Engineer: What surface does the binder cover?

Analyst: An exposed strand edge, a neighboring hydrophobic helical patch and nearby polar loops on hydroxymethylpyrimidine phosphate kinase ThiD, from Bacillales. All structures and binding outcomes here are computed, not measured.

Engineer: The target sequence is: MSLKKVLTIAGSDTSGGAGIQADLKTFQELGVYGMTALTTVVTMDPKNHWHHEVFPQPVELVEKQLETILSVGIDAMKTGMLGTVEIIELSARKIDEHKLDRVVIDCNGM

The starting binder, our first baseline, is: MKRKKRIYLLKDFFDEEEWEAFREFEKIISKKSFDLYGYINSVITSAAAVAMLGTPEEGEENMKKFKKELKELIEEIKKFLKENS

The two are predicted to dock like this:
Amino acid sequence: MSLKKVLTIAGSDTSGGAGIQADLKTFQELGVYGMTALTTVVTMDPKNHWHHEVFPQPVELVEKQLETILSVGIDAMKTGMLGTVEIIELSARKIDEHKLDRVVIDCNGM
Amino acid sequence: MKRKKRIYLLKDFFDEEEWEAFREFEKIISKKSFDLYGYINSVITSAAAVAMLGTPEEGEENMKKFKKELKELIEEIKKFLKENS
């Protein structure tokens, strides 16, 4: 059996509890090869009630990540936090251009 | 048989009653632990993506198993909501 490749387009949860961190842990547990396109970095301020702050990546950097991953090929994908309108539009364009057809969109999560 | 949908939203995996229960549960846990909220969403959406892998027949079978597990989770959520109402 060939190893299946699954993409997550999501943010980095610095605490390790969500985002690409949780996605990769889940992919690893389910025996698939996980790949990440990082959209944002999320930090939590322990001195301010665990306040979350979101730092989007430049859309060009997200595009370079997607170009790397899609050149290898993927079998399925999911999204988490996309961050900005430009990253949302880029993600939609790549899904369309590469005719990706096993896609889960997370409207609520990271 | 081929799937009619190529792109799923998280809510597409629940019937209306299940989605309402899940949404109410997430409202509660997001106030208590945002990390747990994010974790649950990540696990469910990642597991759903994995369930679509393989041949159309394998993907359909795996999706049925995923949905069965999701229904079991919803039953536990309903118990939690009842005990905390």

Take F13W/V50Q. Binder F13 touches target V104, and V50 sits against target F27, L30 and V32.

Analyst: Predicted affinity decreases sharply, with no reliable bound structure. A polar amide probably suits that hydrophobic patch poorly, though the bulkier tryptophan could also contribute.

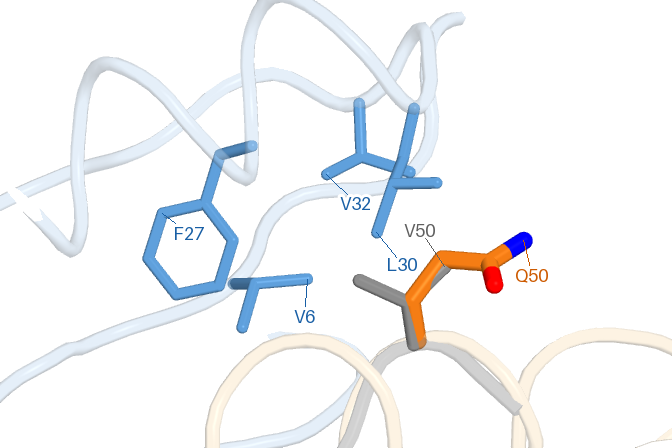
V50Q near target F27, L30 and V32, with the old side chain gray, the new one orange and target residues blue. Only one of the repeated predictions is pictured each time, with dashes for its possible hydrogen bonds; the discussion ignores those that don't recur across predictions.

Engineer: What about Y37L/A49K/L53K? Y37 hydrogen-bonds to the backbone of target N108, A49 touches target K78, and L53 meets target K4, V6, D75 and A76.

Analyst: A large predicted loss, and the binder's placement is uncertain. Both new lysines would sit near target lysines, so repulsion is plausible.

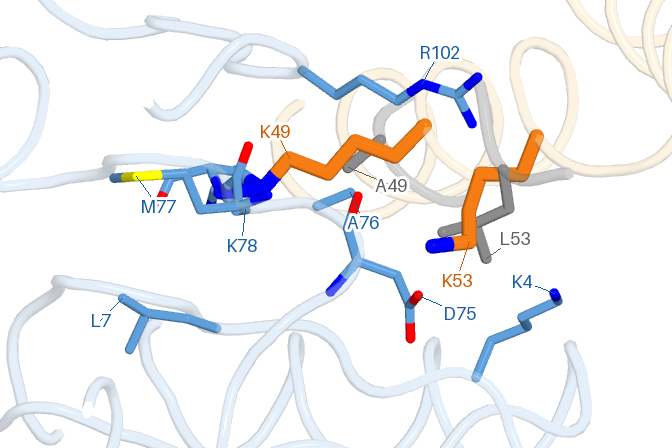
A49K/L53K near target K4, D75, A76 and K78.

Engineer: And I7M/F34T/S46M? I7 contacts target V103, F34 contacts target H52, and S46 hydrogen-bonds to target D23 beside T26 and F27.

Analyst: It is predicted to bind far worse, without a trustworthy complex. Methionine may be too long for the space S46 occupies.

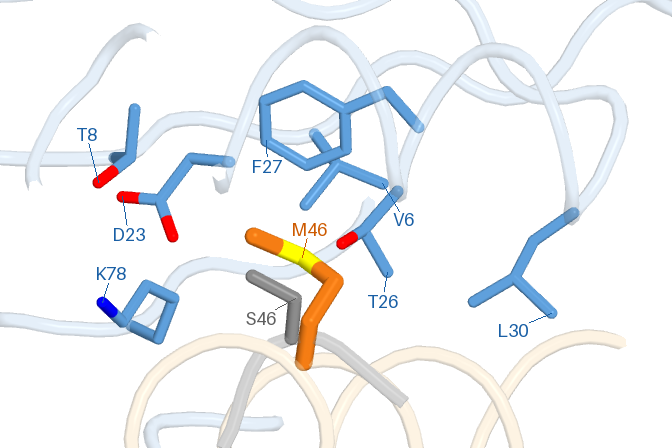
S46M near target D23, T26 and F27.

Engineer: L10F/S46P/A49P? L10 makes a backbone bond with target I105, while S46 and A49 face target D23 and K78 from the binder's second helix.

Analyst: Expect greatly reduced affinity; no dependable arrangement emerges. Proline lacks the amide hydrogen a helix needs, so these prolines probably distort it.

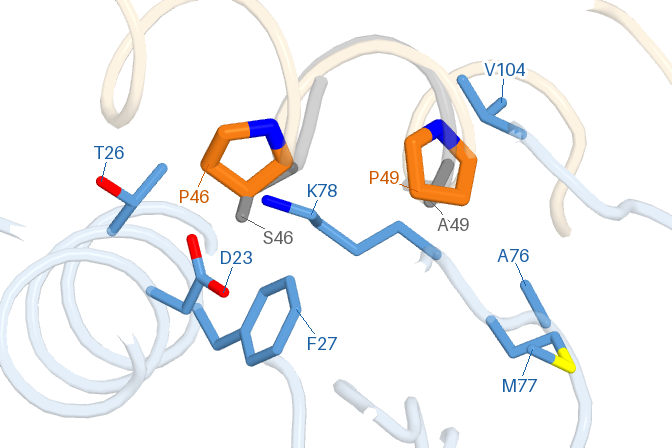
S46P/A49P near target D23, F27 and K78.

Engineer: F34Y/V50L/G54F? F34 touches target H52, V50 occupies the hydrophobic patch, and G54's backbone bonds to target R102.

Analyst: Predicted affinity falls steeply. Y34 keeps its contact and L50 also reaches target V6, but F54 loses the bond. Position 54 may need glycine's flexibility.

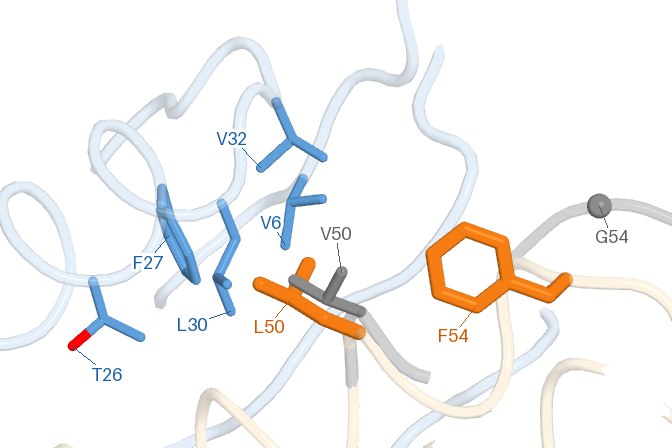
V50L/G54F with target V6, F27, L30 and V32.

Engineer: T45A/S46V/M52Y? T45 bonds to target K78 and touches V104 and D106. S46 bonds to target D23, and M52 lies against target R102 and V103.

Analyst: Predicted affinity is essentially unchanged, so the baseline stays. All these positions lose their hydrogen bonds, but V46 nestles among target D23, T26, F27 and K78, and binder R6 gains bonds to the target backbone, perhaps compensating.

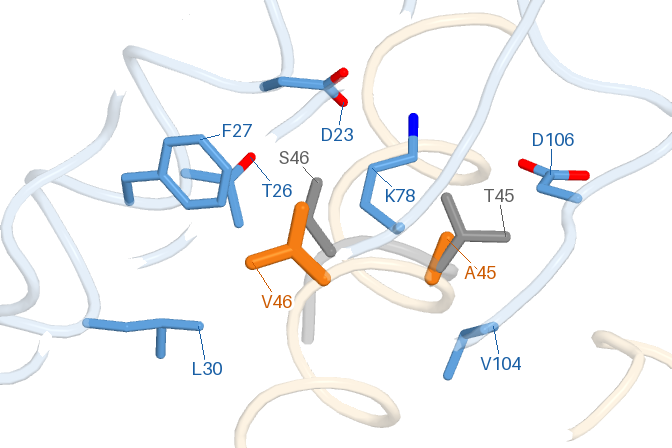
S46V/T45A near target D23, F27, K78 and D106.

Engineer: G38Q/M52L? G38 grazes target A18, and M52 bonds through its backbone to target R102.

Analyst: This is predicted to bind better and becomes the baseline. Q38 still only grazes A18, and L52 keeps the bond. Binder R6 gains contacts with target I95 and K99, but those also appear in a much poorer design, so the cause is unclear.

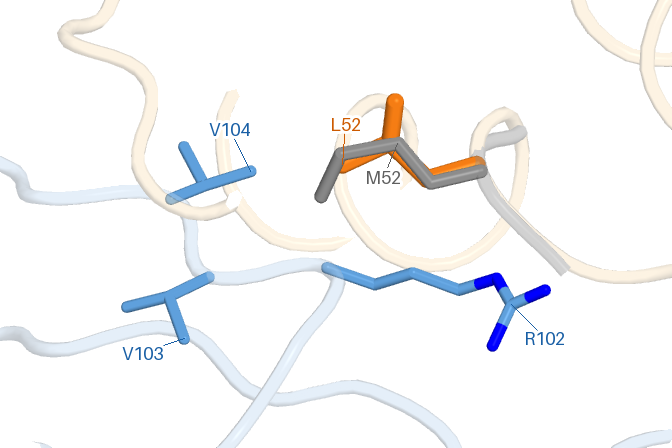
M52L beside target R102, V103 and V104.

Engineer: K5R/L53Y? K5 brushes target D101, and L53 rests against target K4, D75 and A76.

Analyst: That gives a large predicted loss. R5 finds no lasting partner, Y53 loses A76, and binder R3 loses its salt bridge to target D101. The ring may fit this corner less well than leucine.

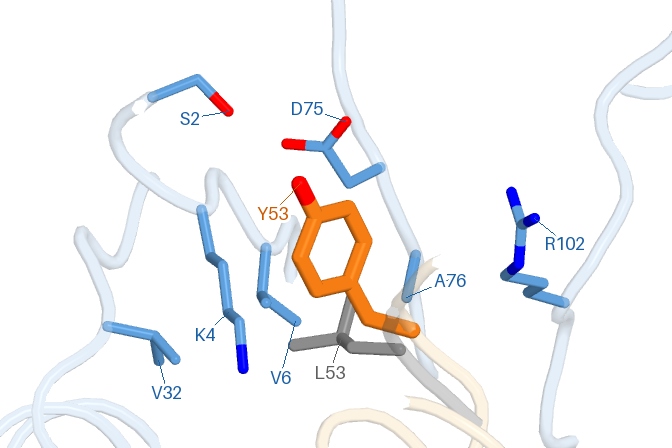
L53Y near target K4, D75 and A76.

Engineer: D35V/Y37S/A48W? D35 now hydrogen-bonds to target W50 and H52, Y37 bonds to target N108, and A48 touches target V104.

Analyst: Predicted affinity decreases. W48 keeps its contact, S37 loses touch, and V35 merely rests against target G17. The missing hydrogen bonds are a likely cost.

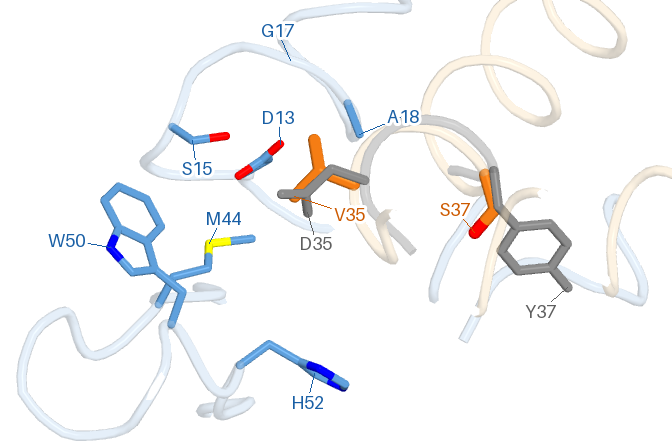
D35V/Y37S near target G17, W50 and H52.

Engineer: A48I/A49G/V50S? These neighbors touch target V104, K78 and the hydrophobic patch, respectively.

Analyst: The design is predicted to bind much worse, with no credible placement. Glycine may loosen the helix, while serine offers the patch little nonpolar surface.

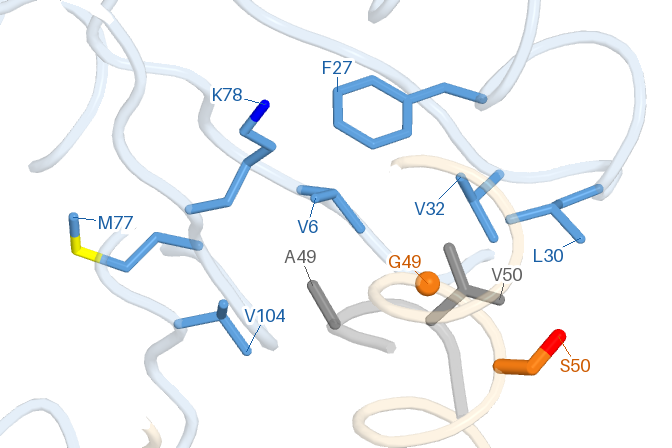
A49G/V50S near target F27, L30, V32 and K78.

Engineer: E26K/D35A/Q38L? E26 bonds to target N108, D35 bonds to target W50 and H52, and Q38 skims target A18.

Analyst: These mutations are expected to reduce affinity. L38 settles against target A18 and M110, but K26 and A35 lose their hydrogen bonds, which apparently matters more.

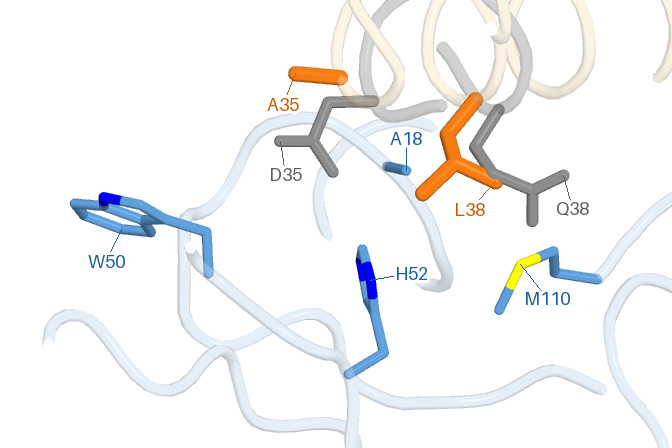
Q38L/D35A near target A18, W50, H52 and M110.

Engineer: Y39H/S42D/A47K? Y39 lightly touches target G17, A18 and A22, S42 bonds to the backbone of target G19, and A47 skims target T26 and L30.

Analyst: A predicted gain, making this the baseline. H39 bonds to G17's backbone, while K47 remains peripheral. D42 keeps the G19 bond and adds a salt bridge to target K78, despite nearby D23 and D106. The new polar contacts may help together.

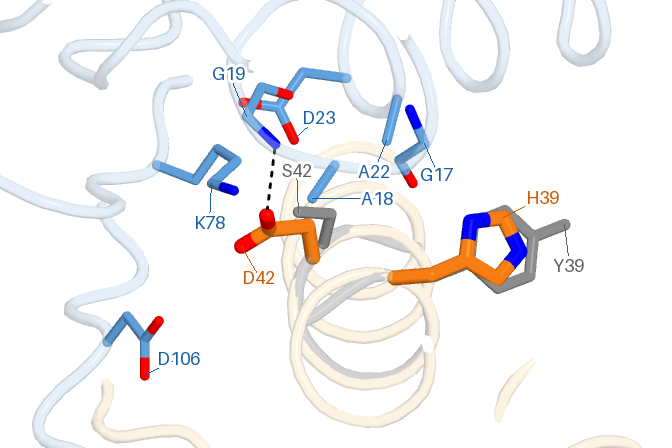
S42D/Y39H near target G17, G19, D23, K78 and D106.

Engineer: I7H/D42P/V50I? I7 touches target V103, D42 engages target G19 and K78, and V50 covers the hydrophobic patch.

Analyst: Predicted affinity drops sharply. H7 adds a bond to the backbone of target L100, and I50 keeps the patch. P42 touches target A18 and A22 but loses aspartate's polar contacts and probably strains the helix.

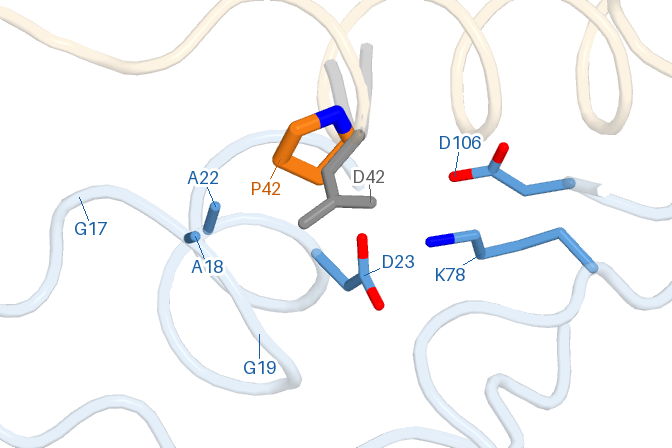
D42P near target A18, G19, A22 and K78.

Engineer: Y37F/L70I? Y37 bonds to target N108, while L70, in the third helix, has no lasting target contact.

Analyst: Predicted binding is about the same, and the baseline stays. F37 only brushes N108 and I70 remains uninvolved, suggesting the tyrosine hydroxyl is dispensable.

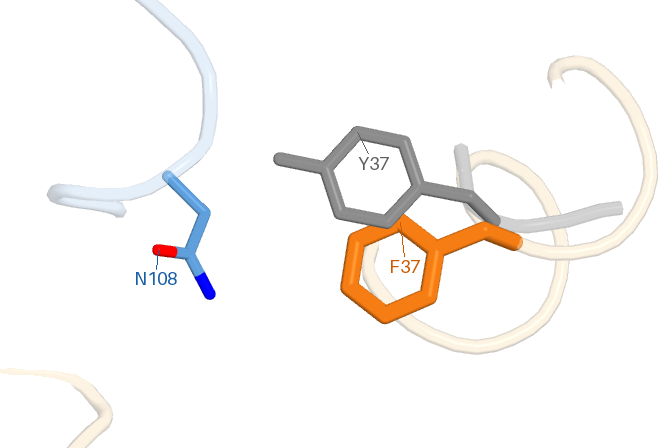
Y37F beside target N108.

Engineer: F34S/A49V/G54Y? F34 touches target H52, A49 touches target K78, and G54 now just brushes target R102.

Analyst: It is predicted to bind worse. V49 adds target V6, A76, M77 and V104, and Y54 reaches target K4, but S34 nearly loses H52. Losing that aromatic contact, or crowding the helix end, may outweigh the additions.

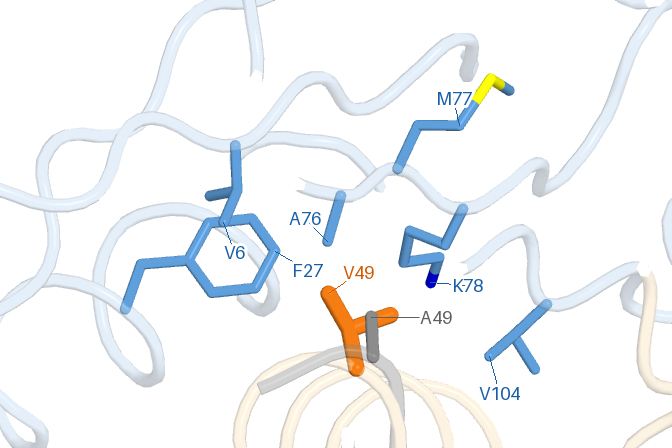
A49V among target V6, A76, M77, K78 and V104.

Engineer: I7V/F22Y/T45S? I7 touches target V103, F22 has no lasting target contact, and T45 bonds to target K78 beside D106.

Analyst: Predicted affinity increases, so this becomes the baseline. V7 also reaches target I105, S45 bonds to both K78 and D106, and Y22 stays uninvolved. Binder L10 regains its backbone bond to I105, while D42 swaps its salt bridge for a bond to target M110's backbone. Smaller side chains may permit a closer fit.

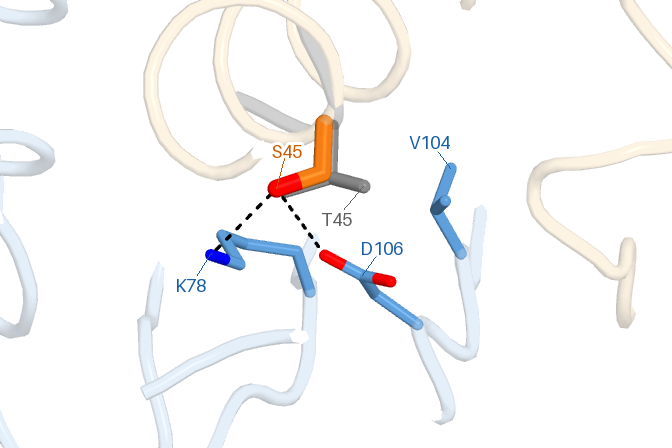
T45S near target K78, V104 and D106.

Engineer: Y8F/D35N/Y37K? Y8 makes backbone bonds with target V103 and I105, D35 bonds to target W50 and H52, and Y37 now grazes target N108.

Analyst: A predicted loss. F8 preserves the strand pairing and K37 still grazes N108, but N35 loses its bonds and only brushes target S15. Every D35 replacement accompanies a predicted loss, suggesting the carboxylate matters, though none is isolated.

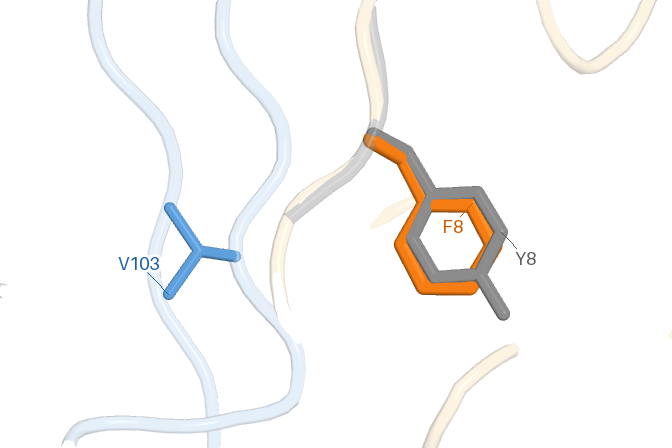
Y8F beside target V103.

Engineer: Which design is best overall?

Analyst: The one combining G38Q/M52L, Y39H/S42D/A47K and I7V/F22Y/T45S, predicted to bind far better than the start, with a confidently modelled interface.

Its sequence is: MKRKKRVYLLKDFFDEEEWEAYREFEKIISKKSFDLYQHINDVISSKAAVALLGTPEEGEENMKKFKKELKELIEEIKKFLKENS

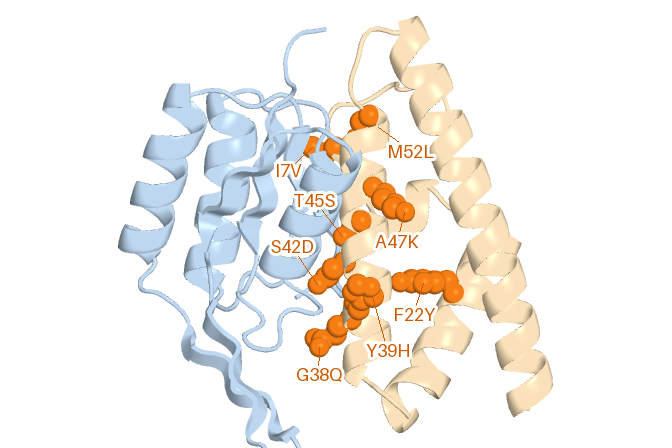
The final complex, with the target pale blue, the binder pale orange and changed side chains as orange spheres.

Engineer: What does this target want from a binder?

Analyst: The predictions favor backbone pairing from binder R6, Y8 and L10 along target R102 to I105, with a compact hydrophobe at binder position 7. The second helix supplies V50 for target F27, L30 and V32, and small side chains at 45, 46 and 49, followed by L52, L53 and a flexible G54. Along the polar loops, they favor binder F34 against target H52, D35 bonding to target W50 and H52, and H39 and D42 bonding to the target backbone.

Because mutations come in groups, individual assignments remain inferences. The predictions disfavor prolines in that helix, polar residues at 50, lysine or tyrosine at 53, aromatic rings at 54, and giving up D35.